Side-chain swaps in a minibinder against a Microbulbifer STAS/SEC14 domain protein

The surface that the binder covers is made largely of beta strands and their adjoining loops, and it displays tyrosines, a leucine, small polar groups and several arginines. It belongs to a STAS/SEC14 domain-containing protein from Microbulbifer. The binder, a miniprotein of 64 residues, lays two helices across it.

Target sequence: MNFNISYRPIGGIARVLFYGPVGFAEKMEAAARLVEKYRHRVPLRVLLDMRYARASVTLEEQRQFTSFIAEHPVLRRAYIAVLHPRNRCTSPLASDGTCLCRHSSREFVAEAEAEAWLTQTKGSPRPLLR

Starting binder sequence: DDTERADAAVIGRHFRLLFLLRRNIMNDLRAGEISAAEARRLWRQHSRPATANLRAEIRRIRAQ

The two are predicted to dock like this:
């Protein structure tokens, strides 16, 4: 499978780096591996790095994946930053917030901004802000 | 030519990917999450398919 999962305990961020052709099967396998290894660290903070992937999912498959995330007992609670190639930055990223499984997902083109956002959610004093 | 520019772009992306893979593995090693032996195994596990994907992509470009 064309992905690598790494984890930094200090930052508490699980990093999933996809590369090459990435279809629905690769996304589902990565999700399964992530849950298997890190379910005990809820809520998960996940950086999905798509900068080096060639997406090969259909719109229907992407909707299925999004619904799977939204319904999964572990992943629905995760904070997910999606890191895209720079040439996708002009997509209507902000207007598709509902496609990103509520307010706990956000899309980025800069790795440092994605990490800062994920660290900020971990460093937040209380969930009482929402 | 356009083929040469496409090849260079693919190669450049490949090197950036390898850099990122190595950085992530080395960070896990420095954090004590993996051993040196596991770091070497992970590097081989991912760099070989990444290189195979590069070769396949170059072939695809040249067949056009």
């Amino acid at each position: 499978m064309n992905f690598n999962i790494s984890y930094r305990p200090i930052g508490g961020i699980a990093r999933v780096l996809f590369y090459g052709p990435v279809g629905f099967a690769e996304k589902m396998e990565a999700a399964a591996r992530l849950v298997e290894k890190y379910r005990h660290r809820v809520p998960l903070r996940v950086l999905l790095d798509m900068r080096y992937a060639r997406a090969s999912v259909t719109l229907e498959e992407q909707r299925q994946f999004t619904s799977f995330i939204a319904e999964h007992p572990v992943l629905r609670r995760a904070y997910i930053a999606v890191l895209h190639p720079r040439n996708r930055c002009t997509s209507p990223l902000a207007s598709d917030g509902t496609c990103l499984c509520r307010h706990s997902s956000r899309e980025f083109v800069a790795e440092a901004e994605a990490e800062a956002w994920l660290t900020q959610t971990k460093g937040s004093p209380r969930p009482l802000l929402r | 030519d356009d083929t040469e520019r496409a090849d260079a772009a693919v190669i450049g992306r490949h090197f950036r990917l390898l850099f990122l893979l190595r950085r992530n593995i080395m960070n896990d090693l420095r954090a004590g999450e993996i051993s040196a032996a596991e770091a070497r195994r992970l590097w081989r596990q991912h760099s070989r398919p990444a290189t195979a994907n590069l070769r396949a992509e170059i072939r695809r470009i040249r067949a056009q």

All structures and outcomes here are computed predictions, and none has been tested by experiment. Each variant makes one swap in the parent, meaning the best binder so far, and a swap is carried forward only where stated.

1. The first variant has tyrosine in place of Leu42, a second-helix residue that grazes the target's Asn4. By prediction, the swap is a non-event for binding, and the starting design remains the parent. The tyrosine finds no steady partner, though a few contacts shift elsewhere. This position probably lies too near the margin for a larger ring to matter.

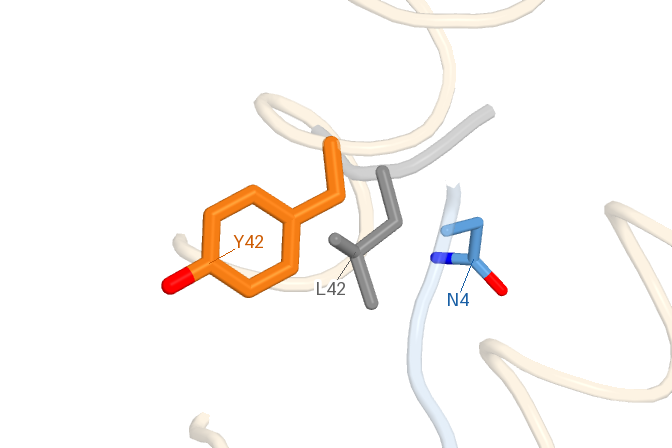
Tyrosine (orange) in place of Leu42 (gray), with the target's Asn4 (blue). Here and below, any dashes link polar atoms that lie close in one sampled model; the text goes by what most predictions agree on, which may be fewer bonds.

2. Proline goes in place of Leu20, which rests against the target's Leu17 and Tyr52 from the first helix. Modeling suggests that the binder loses much of its affinity. No reliable pose emerges. Proline lacks both the reach of leucine and a backbone hydrogen-bond donor, so it probably removes nonpolar packing and distorts the helix as well.

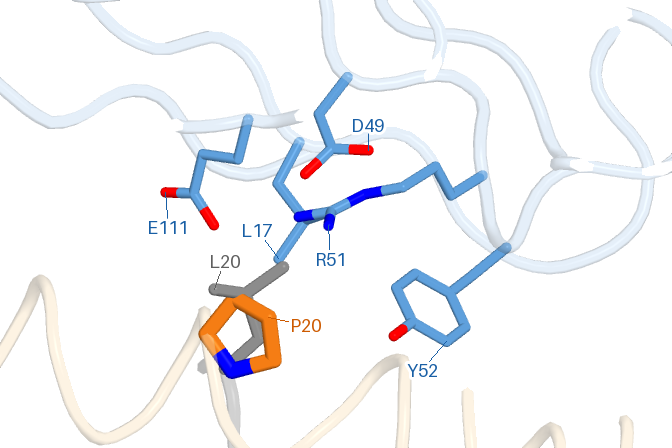
Proline in place of Leu20, laid onto the parent's pose, with target residues including Leu17 and Tyr52.

3. Aspartate in place of Ala31 alters the end of the first helix, where alanine brushes the target's Pro9. The swap renders the binder more potent in predicted binding, and this variant becomes the parent. Aspartate sits more fully against that proline, and its negative charge may also suit the target's neighboring Arg8.

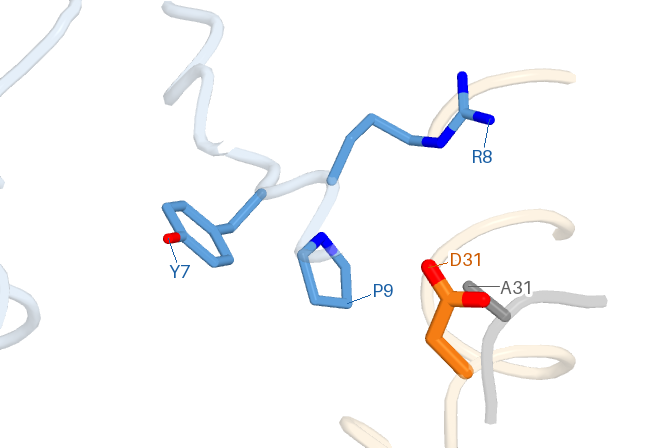
Aspartate in place of Ala31, with the target's Tyr7, Arg8 and Pro9.

4. Alanine stands in place of the binder's Leu17, a first-helix residue nestled among the target's Leu17, Tyr19 and Tyr52. Were the binder to take on this swap, the expected result would be a large loss of binding. The chains find no convincing arrangement, presumably because a methyl group cannot cover the hydrophobic patch as leucine does.

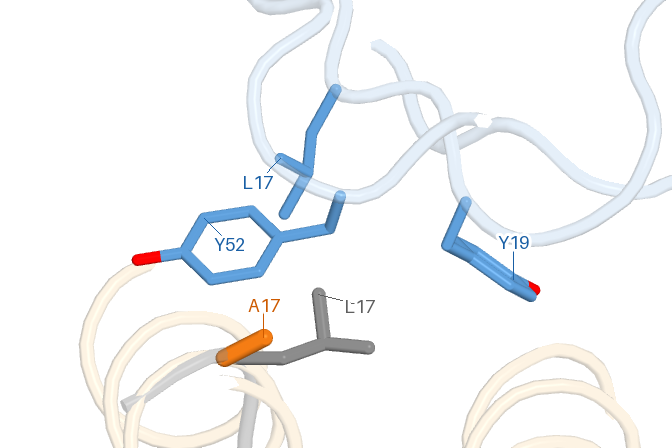
Alanine in place of binder Leu17, laid onto the parent's pose, with the target's Leu17, Tyr19 and Tyr52.

5. Asparagine goes in place of His46, which reaches from the second helix to pack against and hydrogen-bond with the target's Asn4 and Tyr19. The verdict on this variant is that it is predicted to bind far worse. Its placement is uncertain. Asparagine can form hydrogen bonds too, but it probably lacks the reach and ring shape needed to satisfy both partners.

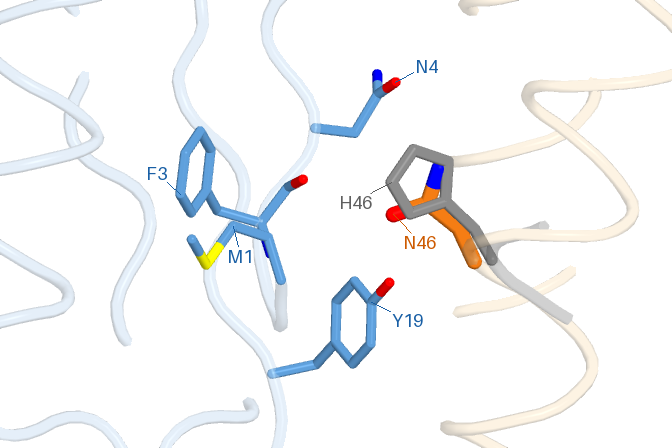
Asparagine in place of His46, laid onto the parent's pose, with target residues including Asn4 and Tyr19.

6. This variant carries isoleucine in place of Arg16, a first-helix residue that lies along the target's Tyr52 and hydrogen-bonds to it. As modeled, the swap is a heavy loss for binding. No dependable complex forms. Arginine offers a tyrosine both a long flank and a polar tip, and a short, branched hydrocarbon apparently cannot substitute.

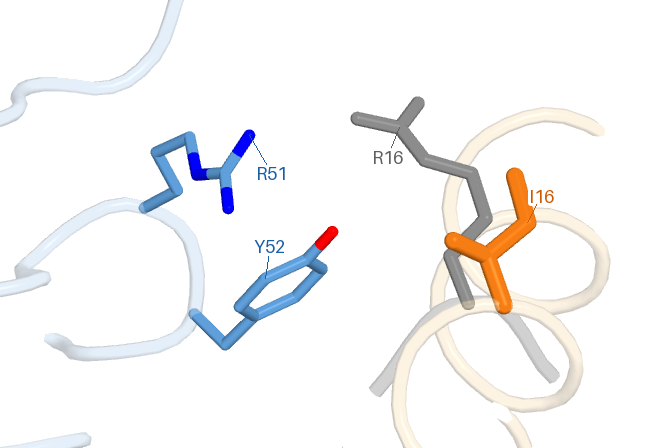
Isoleucine in place of Arg16, laid onto the parent's pose, with the target's Arg51 and Tyr52.

7. Lysine goes in place of Ala50, on the second helix and in light contact with the target's Tyr19. Modeling suggests that affinity falls sharply. The binder has no well-defined position. A light contact need not imply spare room, and a long, charged side chain may crowd the tyrosine.

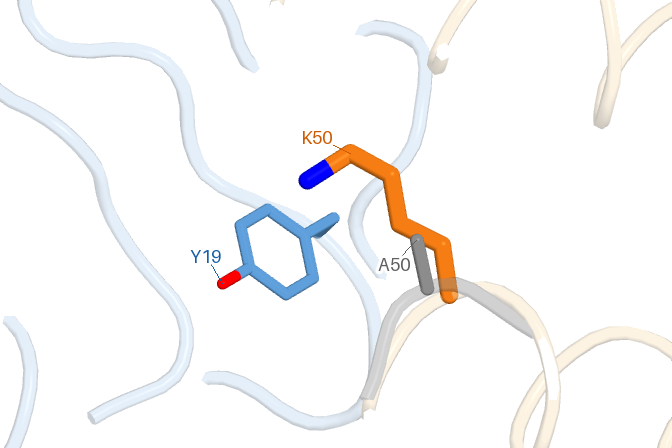
Lysine in place of Ala50, laid onto the parent's pose, with the target's Tyr19.

8. Alanine in place of Glu57 removes a second-helix carboxylate that only just reaches the target's Arg54. The swap renders the binder far less potent in computed binding, with no trustworthy pose. So faint a contact hardly explains the effect. Charges act at a distance, however, and the glutamate may offset repulsion between that arginine and the binder's Arg60.

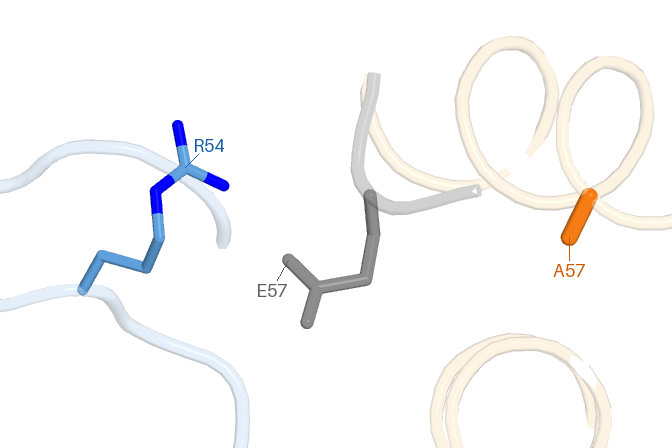
Alanine in place of Glu57, laid onto the parent's pose, with the target's Arg54.

9. Methionine stands in place of Asp28, a first-helix residue that presses on the target's Ser6 and hydrogen-bonds to the backbone of its Tyr7. Were the binder to adopt it, the predicted result would be a severe loss of binding. The docking becomes uncertain. Methionine is a poor hydrogen-bond acceptor, so the swap probably releases a tie to the target's strand.

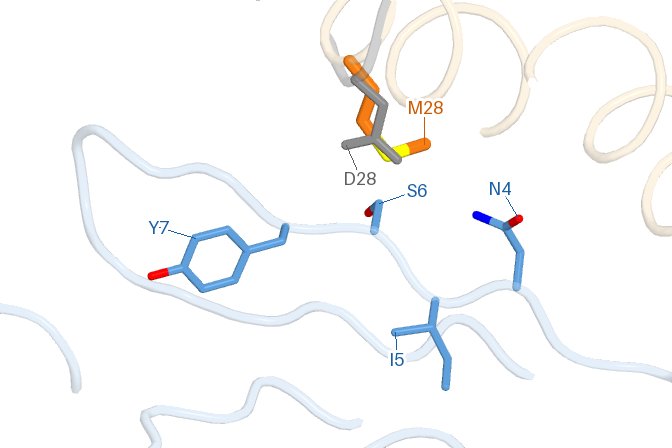
Methionine in place of Asp28, laid onto the parent's pose, with target residues including Ser6 and Tyr7.

10. Threonine in place of Glu57 revisits the glancing contact with the target's Arg54. The upshot is a variant expected to bind worse than the parent. Threonine hydrogen-bonds to the arginine, and elsewhere the binder's Asp31 settles against the target's Arg8. A neutral hydroxyl seems to replace part of what the carboxylate supplies, which would explain a milder loss than with alanine.

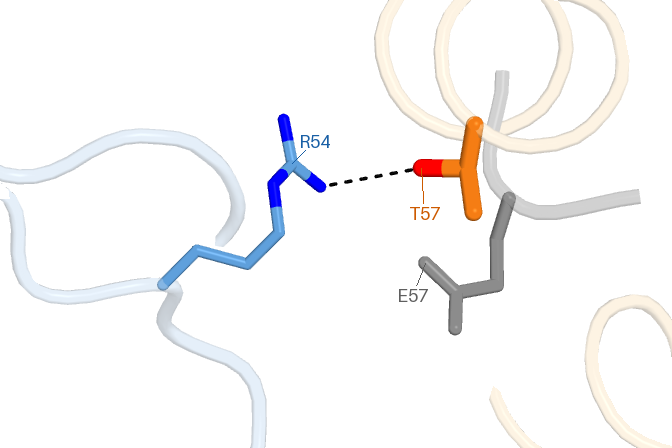
Threonine in place of Glu57, with the target's Arg54.

11. Glutamine goes in place of Ala50, the small residue that skims the target's Tyr19. In the prediction, this is a major loss for binding. No clear binding mode remains. Since neutral glutamine fares much as lysine does, bulk is a likelier cause than charge.

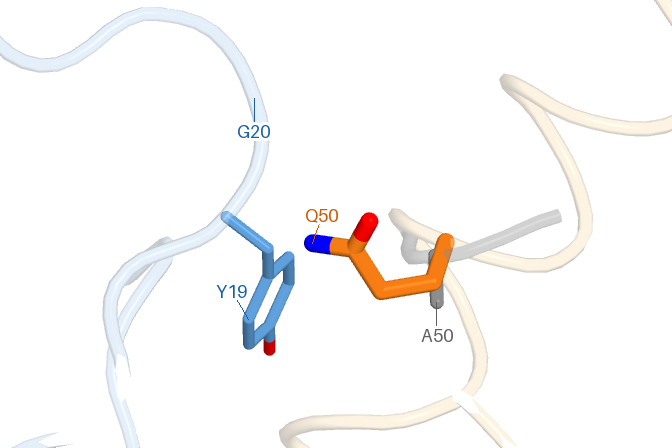
Glutamine in place of Ala50, laid onto the parent's pose, with the target's Tyr19 and Gly20.

12. Isoleucine in place of His46 puts a hydrocarbon where a ring hydrogen-bonds to the target's Asn4 and Tyr19. Modeling indicates that the binder gives up a great deal of affinity. It adopts a different pose, with isoleucine against the target's Leu17 and Tyr19. Together with the asparagine variant, this suggests that histidine positions the helix through shape and hydrogen bonding combined.

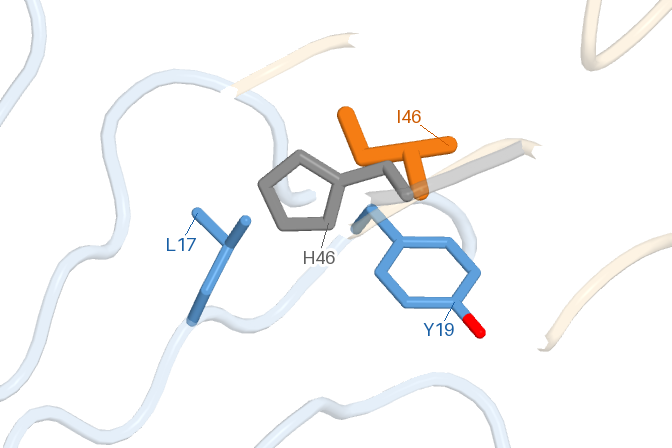
Isoleucine in place of His46, with the parent laid onto the new pose and the target's Leu17 and Tyr19 drawn.

13. Lysine stands in place of the binder's Leu17, whose partners on the target are Leu17, Tyr19 and Tyr52. The swap is predicted to render the binder much less potent, and it cannot be placed with confidence. Lysine has the length that alanine lacks, but burying its charge is costly. The site appears to require both bulk and nonpolar character.

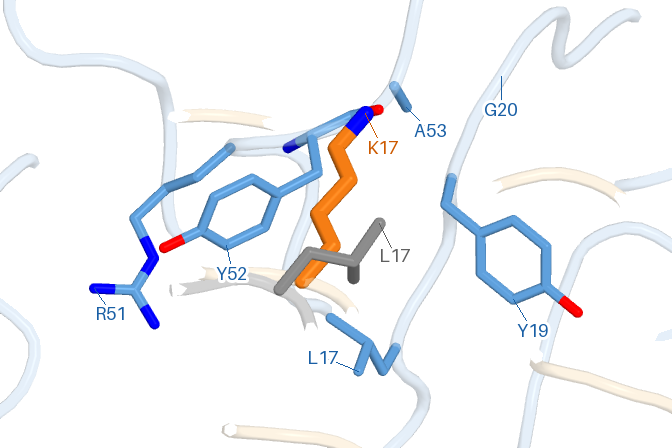
Lysine in place of binder Leu17, laid onto the parent's pose, with target residues including Leu17, Tyr19 and Tyr52.

14. Isoleucine goes in place of Asp7, which sits early in the first helix and has no lasting contact with the target. With this swap, the computed result is an improvement in binding, and the variant, which retains Asp31, becomes the parent. Isoleucine makes no steady contact either, so the interface does not explain the gain. An effect on the binder's own fold is one possibility.

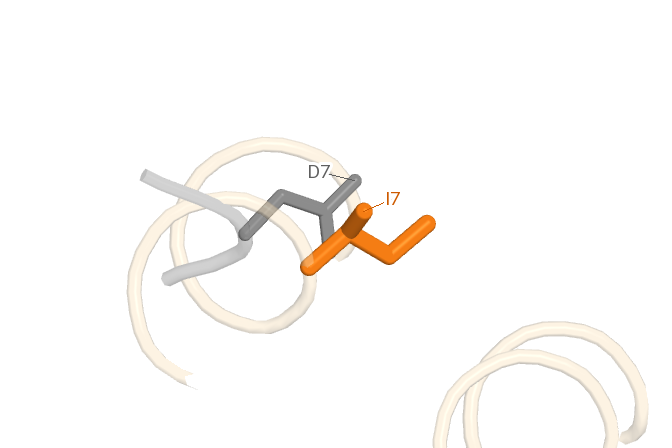
Isoleucine in place of Asp7, with no target residue near enough to draw.

15. Phenylalanine stands in place of Leu21, a first-helix residue that leans on the target's Asn4 and Leu17. The finding for this variant is that its modeled binding is far weaker. No settled pose is found. Both side chains are hydrophobic, so the likely difficulty is fitting a broad, rigid ring into a space suited to leucine.

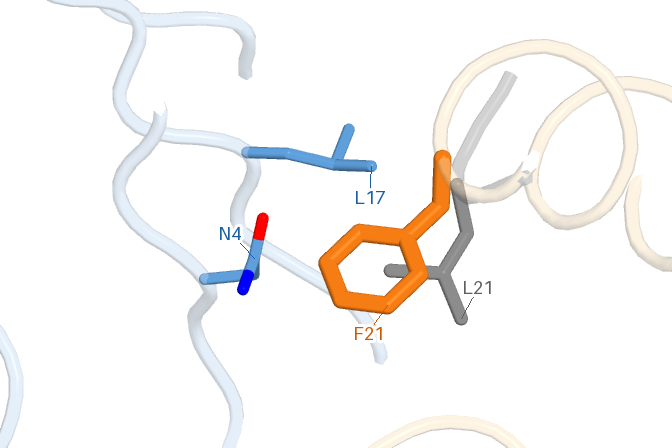
Phenylalanine in place of Leu21, laid onto the parent's pose, with the target's Asn4 and Leu17.

16. Serine in place of Asn24 shortens a first-helix residue that lightly touches the target's Asn4, Ser6, Arg15 and Leu17. As computed, the swap is a loss for binding. Serine reaches only the first two of these. The binder's Leu21 also parts from the target's Asn4, and the binder's Arg23 moves away from the like-charged target Arg15. Asparagine's light contacts may together help to seat the helix.

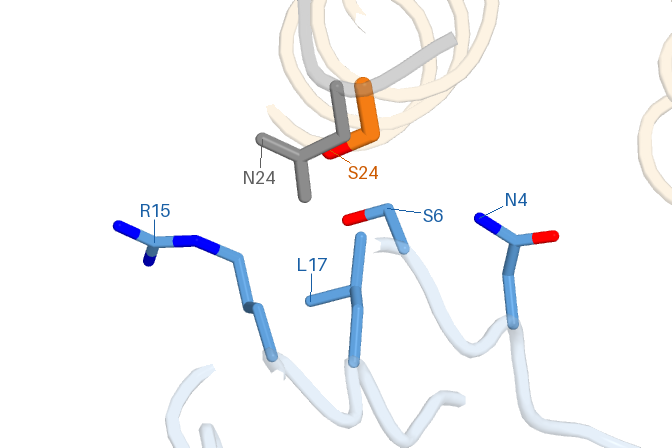
Serine in place of Asn24, with the target's Asn4, Ser6, Arg15 and Leu17.

17. Glutamine goes in place of Pro49, which lies within the second helix and grazes the target's Asn2 and Tyr19. Modeling suggests that the binder gains greatly in affinity, and the swap is kept. Glutamine packs against both residues, while the binder's Asn53 gains a hydrogen bond to target Asn2 and its Glu57 a salt bridge to target Arg54. The binder's Leu21 shifts from target Asn4 to Tyr19, against which binder Ala50 no longer packs. Removing proline may let the helix lie more favorably, though this cannot be separated from the effect of glutamine's own contacts.

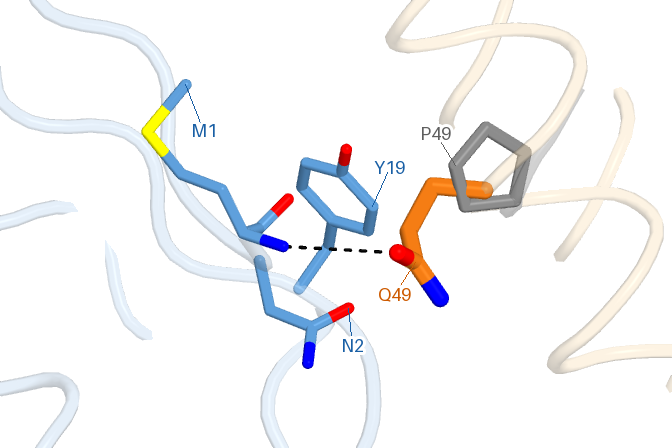
Glutamine in place of Pro49, with the target's Met1, Asn2 and Tyr19.

This last variant is the best overall and is predicted to bind far better than the starting design, with a confidently modeled interface. It carries isoleucine in place of Asp7, aspartate in place of Ala31 and glutamine in place of Pro49.

Final binder sequence: DDTERAIAAVIGRHFRLLFLLRRNIMNDLRDGEISAAEARRLWRQHSRQATANLRAEIRRIRAQ

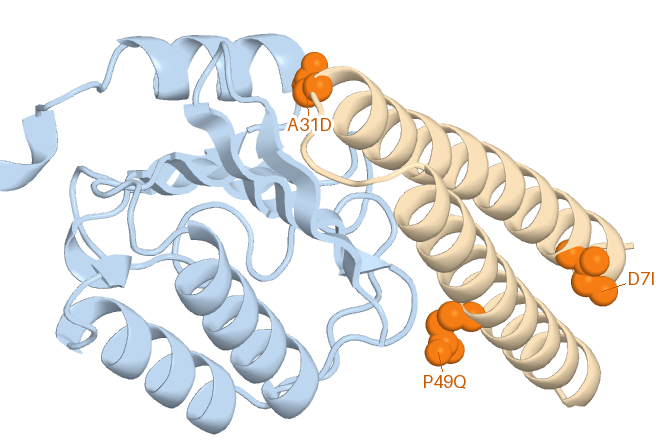
The whole final complex, with the target in pale blue, the binder in pale orange and the side chains that differ from the start as orange spheres.

The predictions favor a binder that covers the target's Leu17, Tyr19 and Tyr52 with leucines at its own positions 17, 20 and 21, flanked by arginine at 16. Around this core they favor polar binder side chains of the proper reach: His46 for the target's Asn4 and Tyr19, Asp28 for the backbone of its Tyr7, Gln49 for its Asn2 and Tyr19, and asparagine over serine at 24. Acidic residues at binder positions 31 and 57 complement the target's Arg8 and Arg54. Binder position 50 does best small, and isoleucine is preferred to aspartate at 7 for reasons that remain unclear. The changes to avoid, on these predictions, are proline within the contacting helices, a charge or a mismatch of size in the leucine core, and the removal of polar groups that pair with the target, even where their contact looks slight.